The surface covered by this nanobody lay on a SUI1 family translation initiation factor from Parabasalia. It was mostly helical, with adjoining loops, and it mixed aromatic and aliphatic side chains with lysines, asparagines and a glutamate. All structures and effects on binding described here were computed predictions, plausible but never measured.

Target sequence: MSADPFKDADLPEDPFDDKDDPTVGVISEPVNEVHIRIQQRNGKKCLTLVQGLPPKLNLKKVMQYFKKNFCCNGTIVEDDAAGRVLQLTGDQRKVIADFLINEKICRKEQVKIHGVL

Starting nanobody: EVQLVESGGGTVQPGGSLRLSCEVSGTTVSTATLGWDRQAPGKQRELVATITSSGTTNYADSVKGRFAISRDKDKNTVYLEMNNLKPEDTAVYYCDVIPIAELYSDSPPSWGQGTQVTVSS

Modelled complex:
Amino acid sequence: MSADPFKDADLPEDPFDDKDDPTVGVISEPVNEVHIRIQQRNGKKCLTLVQGLPPKLNLKKVMQYFKKNFCCNGTIVEDDAAGRVLQLTGDQRKVIADFLINEKICRKEQVKIHGVL
Amino acid sequence: EVQLVESGGGTVQPGGSLRLSCEVSGTTVSTATLGWDRQAPGKQRELVATITSSGTTNYADSVKGRFAISRDKDKNTVYLEMNNLKPEDTAVYYCDVIPIAELYSDSPPSWGQGTQVTVSS
């Protein structure tokens, strides 16, 4: 768990909660978190890694959408611990987080951006 | 139901110009990612140009500087202006519209019949 520049996923002004406590109301359902990370590759080049996207999404179509919408390249890789992970060229953390929240694919509280923006 | 109708293709000489149109119904062009793909005989379908809902455009290297994508939100239409056409631009051109609901579907994407562009001397 790292610092997250987004406080809440689905509500404006929703209080930021430390999600170690399962007593958060209707939120007793498991919280499916989406993690958006940067991986520095070589000097100024980087990759954006996205894991934990909602299982109802067609990840191949999502990748095609991201490539078109964010002018980048990418691939889907399988990781034993993280499952299917989307790798995108460049730092796409903000545009991906904004997309997921604005299109109601994820609540603000579900999206965890890692690293300094 | 999303329907796409491409038009504006034809046969031109090298160096010529064409303007492709794609009329969209069943969704709006203002909130979707729009694009043009093409497929030459015996080749894989390739991305040509995209325009985002905010108006940001992107082009394949092979067409950059020669093609321009645009949209008309009032007519719900997407355009591809093609200039300085070359024989390697010969292909069937397809309009592409990706509404958000499509990201949840395993069904094949909806696309039109395409419009033939032939560049020959």

Residues are numbered sequentially along each chain, not by an antibody scheme. At the start, the binder's CDR3 lay across target K56, L57, N58, K61, V62, Y65, F99 and E103, while binder T33, L47, T50 and D96 gathered around target K68. Each trial altered the current lead, initially this design, and was compared with it.

The first trial, T56V in CDR2, ranked about the same. Neither threonine nor the similarly shaped valine made steady contact with the target, and the substitution was not kept.

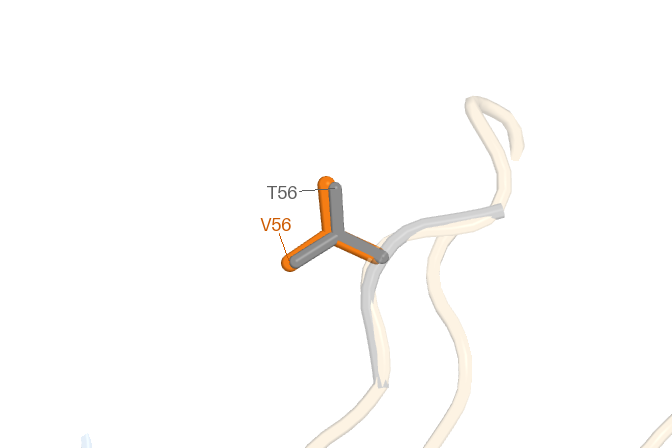
T56V, with the old binder laid onto the new pose and no target residue close enough to draw; close-ups show old side chains in gray, new ones in orange and target residues in blue. These views use one predicted model apiece and draw its polar contacts as dashes; the text goes by what most predictions agree on, which may be fewer bonds.

L103Y/S107T in CDR3 ranked worse. Binder L103 had rested against target K61, V62 and F99, with a backbone-to-backbone hydrogen bond to target N58, while the backbone of binder S107 had bonded to K61. The variant could not be placed reliably. A tyrosine hydroxyl may have suited that largely nonpolar site poorly, but the effects of the two substitutions could not be separated.

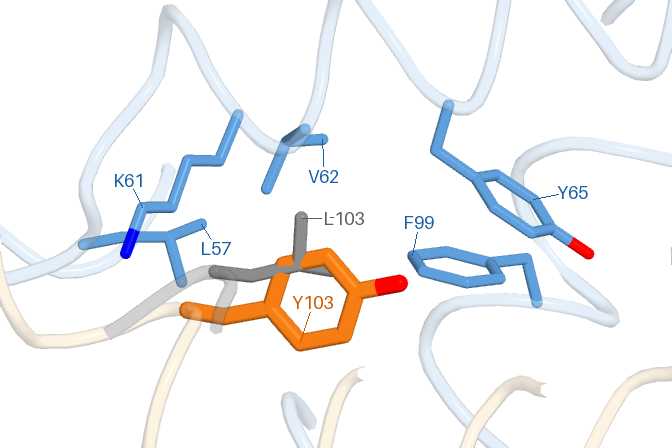
L103Y with target L57, K61, V62, Y65 and F99.

T33I in CDR1 ranked far better and became the current lead. Threonine had touched target K68 and hydrogen-bonded to N69, whereas isoleucine lay against target Y65 and F99 in a shifted pose. Binder T50 left K68 and bonded to N69, and binder T52 gained packing and a hydrogen bond with target E103. Binder I100 lost touch with F99, and L103 with K61. The likely benefit came from setting a hydrocarbon side chain against aromatic rings while CDR2 took up polar partners.

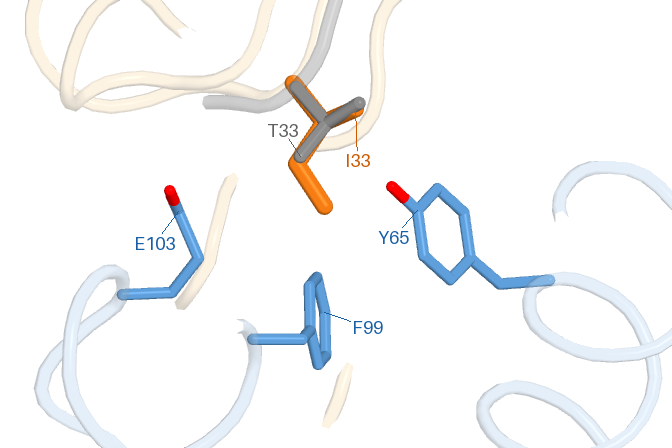
T33I, with the old binder laid onto the new pose, beside target Y65, F99 and E103.

With T50L/T52Y in CDR2, the design ranked far worse and had no dependable pose. The threonines had hydrogen-bonded to target N69 and E103, respectively. Leucine cannot form such a bond and tyrosine holds its hydroxyl much farther out, so either change might have been responsible.

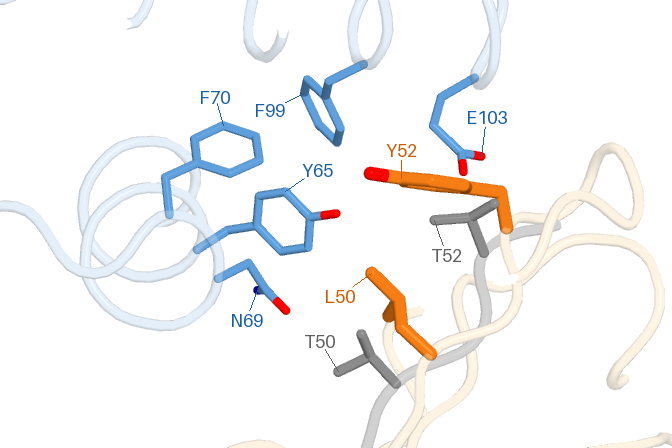
T50L/T52Y with target Y65, N69, F70, F99 and E103.

A101R in CDR3 ranked worse. Neither residue engaged the target consistently, so the contacts left the loss unexplained.

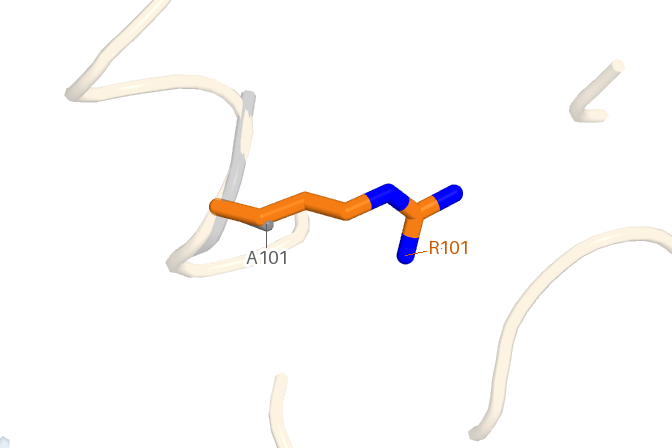
A101R, with the old binder laid onto the new pose and no target residue within drawing range.

S105D, also in CDR3, ranked better and was carried forward. The backbone hydrogen bonds to target N58 and K61 persisted, and the serine's additional hydrogen bond to K61 became a salt bridge. Giving this lysine a negatively charged partner probably accounted for the gain.

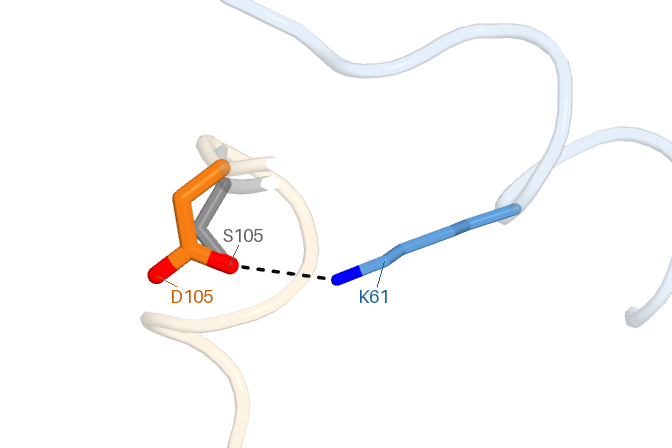
S105D with target K61.

The pair T52R/S107G ranked far worse. Binder T52 had packed against and bonded to target E103, and the backbone of S107 had bonded to target K61, but the new complex was too uncertain to interpret. Arginine might have been unable to reach the glutamate in a useful geometry, or glycine might have loosened CDR3.

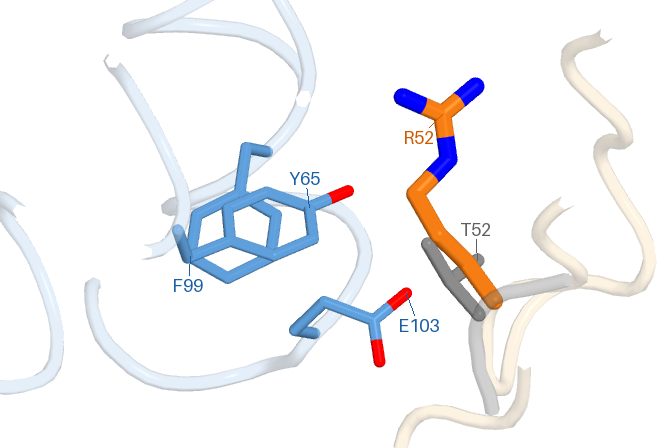
T52R, with the variant laid onto the earlier design's pose, beside target Y65, F99 and E103.

T52S/S53D in CDR2 ranked far worse, again without a trustworthy pose. Both original residues had hydrogen-bonded to target E103, S53 through its backbone as well as its side chain. Repulsion between the new aspartate and that glutamate was a plausible cause, although the loss of the threonine's methyl group could have contributed.

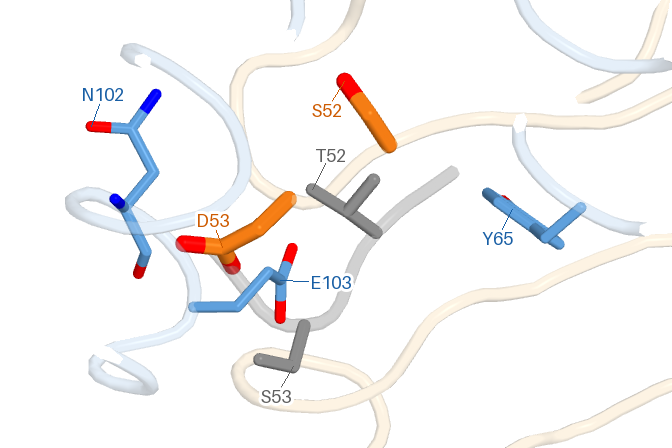
T52S/S53D with target Y65, N102 and E103.

L34S in CDR1 ranked worse, though the position made no steady target contact before or after. This side chain usually points into a nanobody's core, so serine may have weakened the support for neighboring I33.

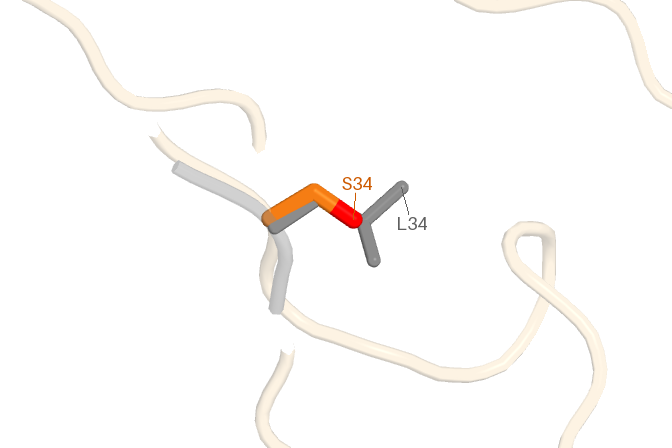
L34S, with no target residue near enough to be drawn.

E102D/Y104F in CDR3 left the ranking essentially unchanged and was not adopted. Aspartate preserved the backbone hydrogen bond to target K61, and phenylalanine lay against target K56 and L57 as tyrosine had. Neither the glutamate's extra length nor the tyrosine's hydroxyl appeared necessary.

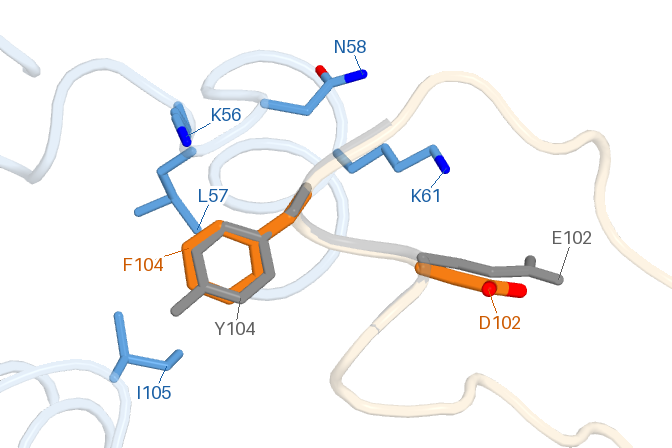
E102D/Y104F with target K56, L57, N58, K61 and I105.

Y104K ranked far worse, and no convincing pose emerged. The substitution removed the ring that had covered target K56 and L57 and brought a positive charge to a lysine-bearing loop. Both changes were likely to be unfavorable.

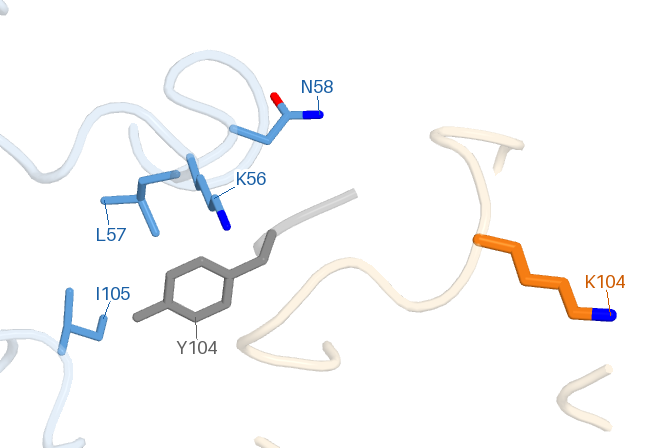
Y104K, with the variant laid onto the earlier design's pose, beside target K56, L57, N58 and I105.

After S53R in CDR2, the design ranked far worse and its placement became uncertain. Serine had bonded to target E103 through both backbone and side chain. Arginine offered a complementary charge, but probably could not reproduce that short-range arrangement.

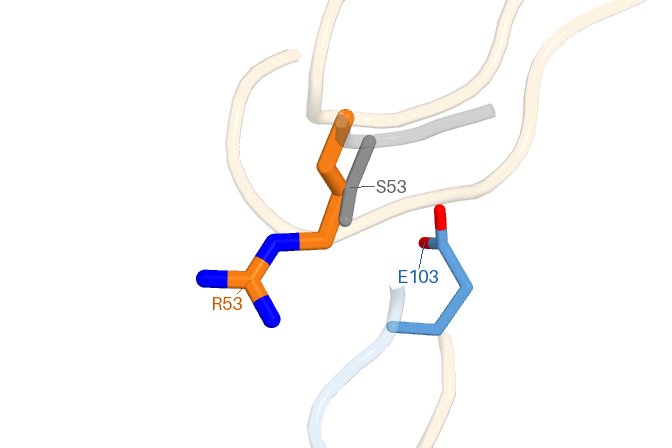
S53R, with the variant laid onto the earlier design's pose, beside target E103.

E102N/L103F in CDR3 ranked better and became the current lead. Binder N102 kept the backbone hydrogen bond to target K61. In the preceding lead, binder L103 had retained only its backbone bond to target N58; phenylalanine kept this and also nestled against target K61, V62, Y65 and F99. The ring seemed to fill a hydrophobic site more completely, though this trial alone could not apportion the credit.

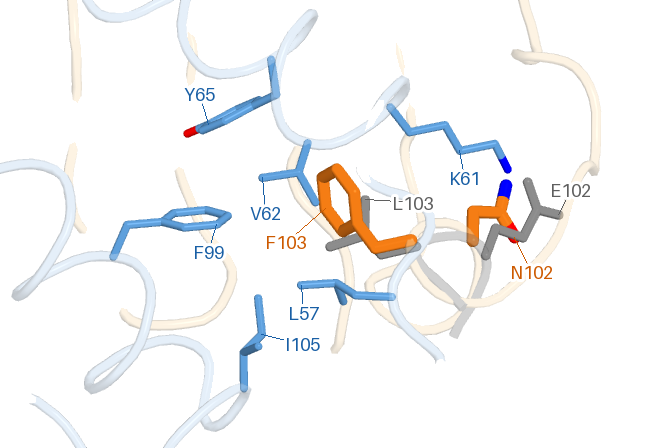
E102N/L103F with target L57, K61, V62, Y65, F99 and I105.

T52W in CDR2 ranked about level with the current lead and was set aside. Tryptophan gave up threonine's hydrogen bond to target E103, bonded to target Y65 instead, and spread over target D98, F99, N102 and E103. Binder I98 gained contact with Y65, but binder T50 and N58 lost their hydrogen bonds to target N69. Gains and losses apparently canceled. Since this large ring could be accommodated, bulk at position 52 was unlikely to be the whole explanation for the earlier tyrosine and arginine results.

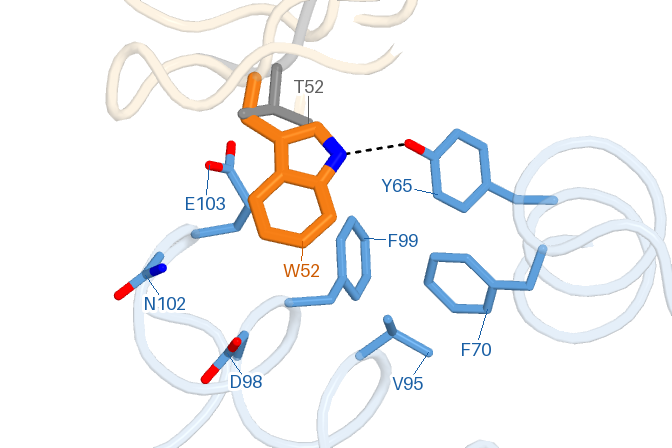
T52W with target Y65, F70, V95, D98, F99, N102 and E103.

Y104L in CDR3 ranked far worse. Leucine still touched target K56 and L57, and the contact that disappeared lay elsewhere, between binder I100 and target E103. That hardly explained so large a drop. Together with the phenylalanine and lysine variants, it suggested that the position needed a flat aromatic ring rather than hydrophobicity alone.

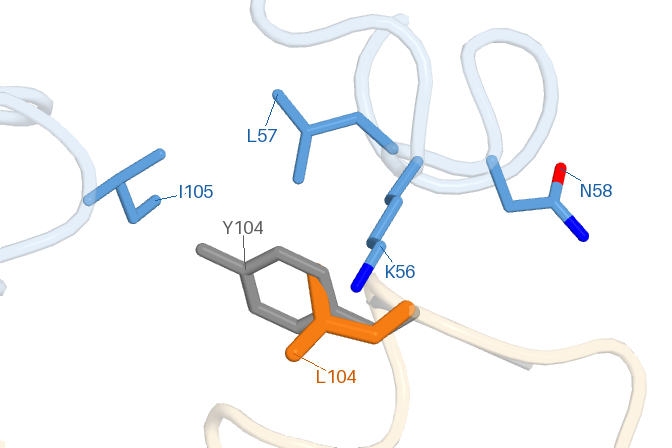
Y104L with target K56, L57, N58 and I105.

V29I/T52W made no clear difference to the ranking and was not retained. Position 29 in CDR1 stayed clear of the target. Tryptophan again traded the E103 hydrogen bond for one to target Y65 and covered target D98, F99, N102 and E103, this time also reaching F70. Binder I98 met Y65 and binder S107 added a hydrogen bond to target K61, yet the broader interface brought no predicted advantage.

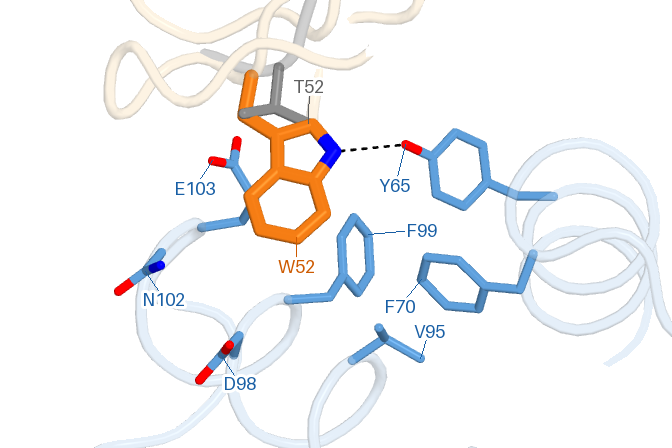
T52W with target Y65, F70, V95, D98, F99, N102 and E103.

P109D in CDR3 ranked about the same and was left out. Neither proline nor aspartate had a steady partner on the target, so the added charge presumably had nothing to pair with.

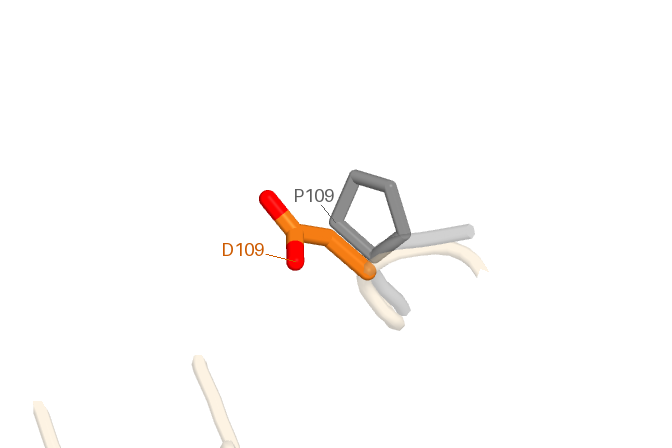
P109D, with no target residue close enough to appear.

The reversion F103L ranked worse. The backbone bond to target N58 survived, but the packing against target K61, V62, Y65 and F99 vanished. Because binder N102 stayed in place, this trial isolated a benefit from the phenylalanine ring.

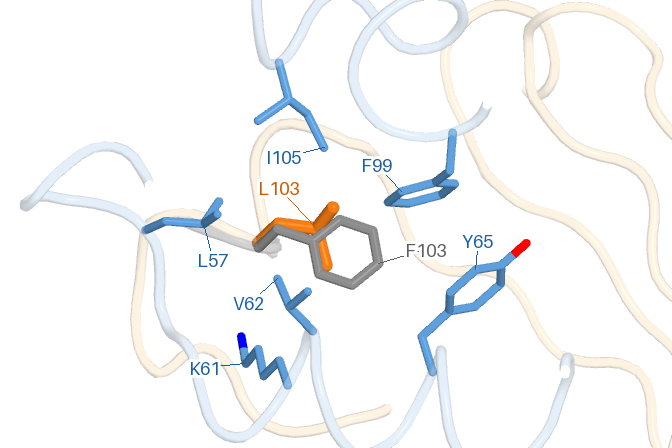
F103L with target L57, K61, V62, Y65, F99 and I105.

S54R in CDR2 ranked worse. Arginine maintained contact with target N102 but lost the serine's backbone and side-chain hydrogen bonds to target E103. Binder T52 also let go of E103, while binder I33 moved from target F99 to E103. The long side chain appeared to disturb the whole arrangement around the glutamate.

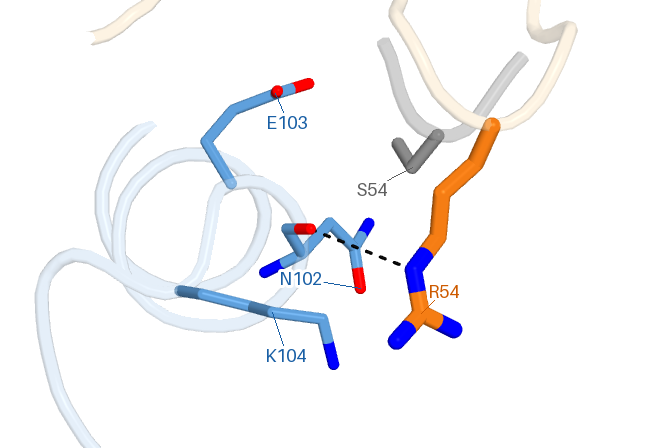
S54R with target N102, E103 and K104.

The best design overall carried T33I/E102N/L103F/S105D. It ranked far better than the starting nanobody, and its interface was predicted with confidence.

Final nanobody: EVQLVESGGGTVQPGGSLRLSCEVSGTTVSTAILGWDRQAPGKQRELVATITSSGTTNYADSVKGRFAISRDKDKNTVYLEMNNLKPEDTAVYYCDVIPIANFYDDSPPSWGQGTQVTVSS

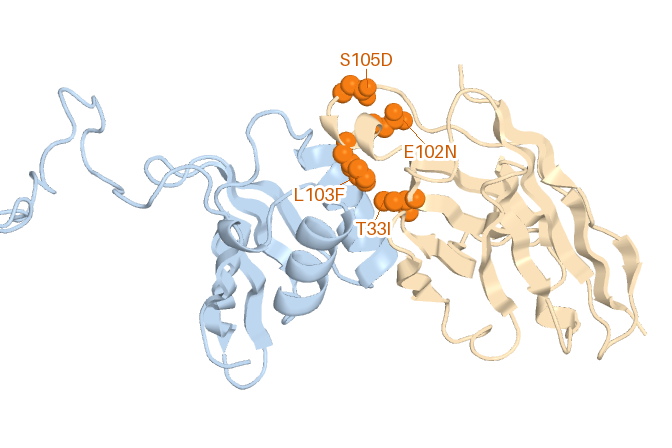
The whole final complex, with the target in pale blue, the binder in pale orange and the side chains that differ from the start as orange spheres.

For this target, the predictions favored nonpolar cover for Y65 and F99, supplied by isoleucine at binder position 33 and phenylalanine at 103, whose ring also reached target K61 and V62. They favored an aromatic ring at binder position 104 against target K56 and L57, and aspartate at 105 beside target K61, amid CDR3 backbone bonds to target N58 and K61. Target E103 was well served by the small hydroxyl side chains of binder T52, S53 and S54, although tryptophan was tolerated at 52. Binder T50 bonded to target N69, and binder D37 and D96 formed salt bridges with target K68, though those aspartates were never varied.

The predictions argued against arginine at binder positions 53 and 54 despite the nearby glutamate, against leucine or lysine at 104, and, less certainly, against an acid at 53. Substitutions without steady target contact brought no gain, and L34S and A101R were predicted to do harm.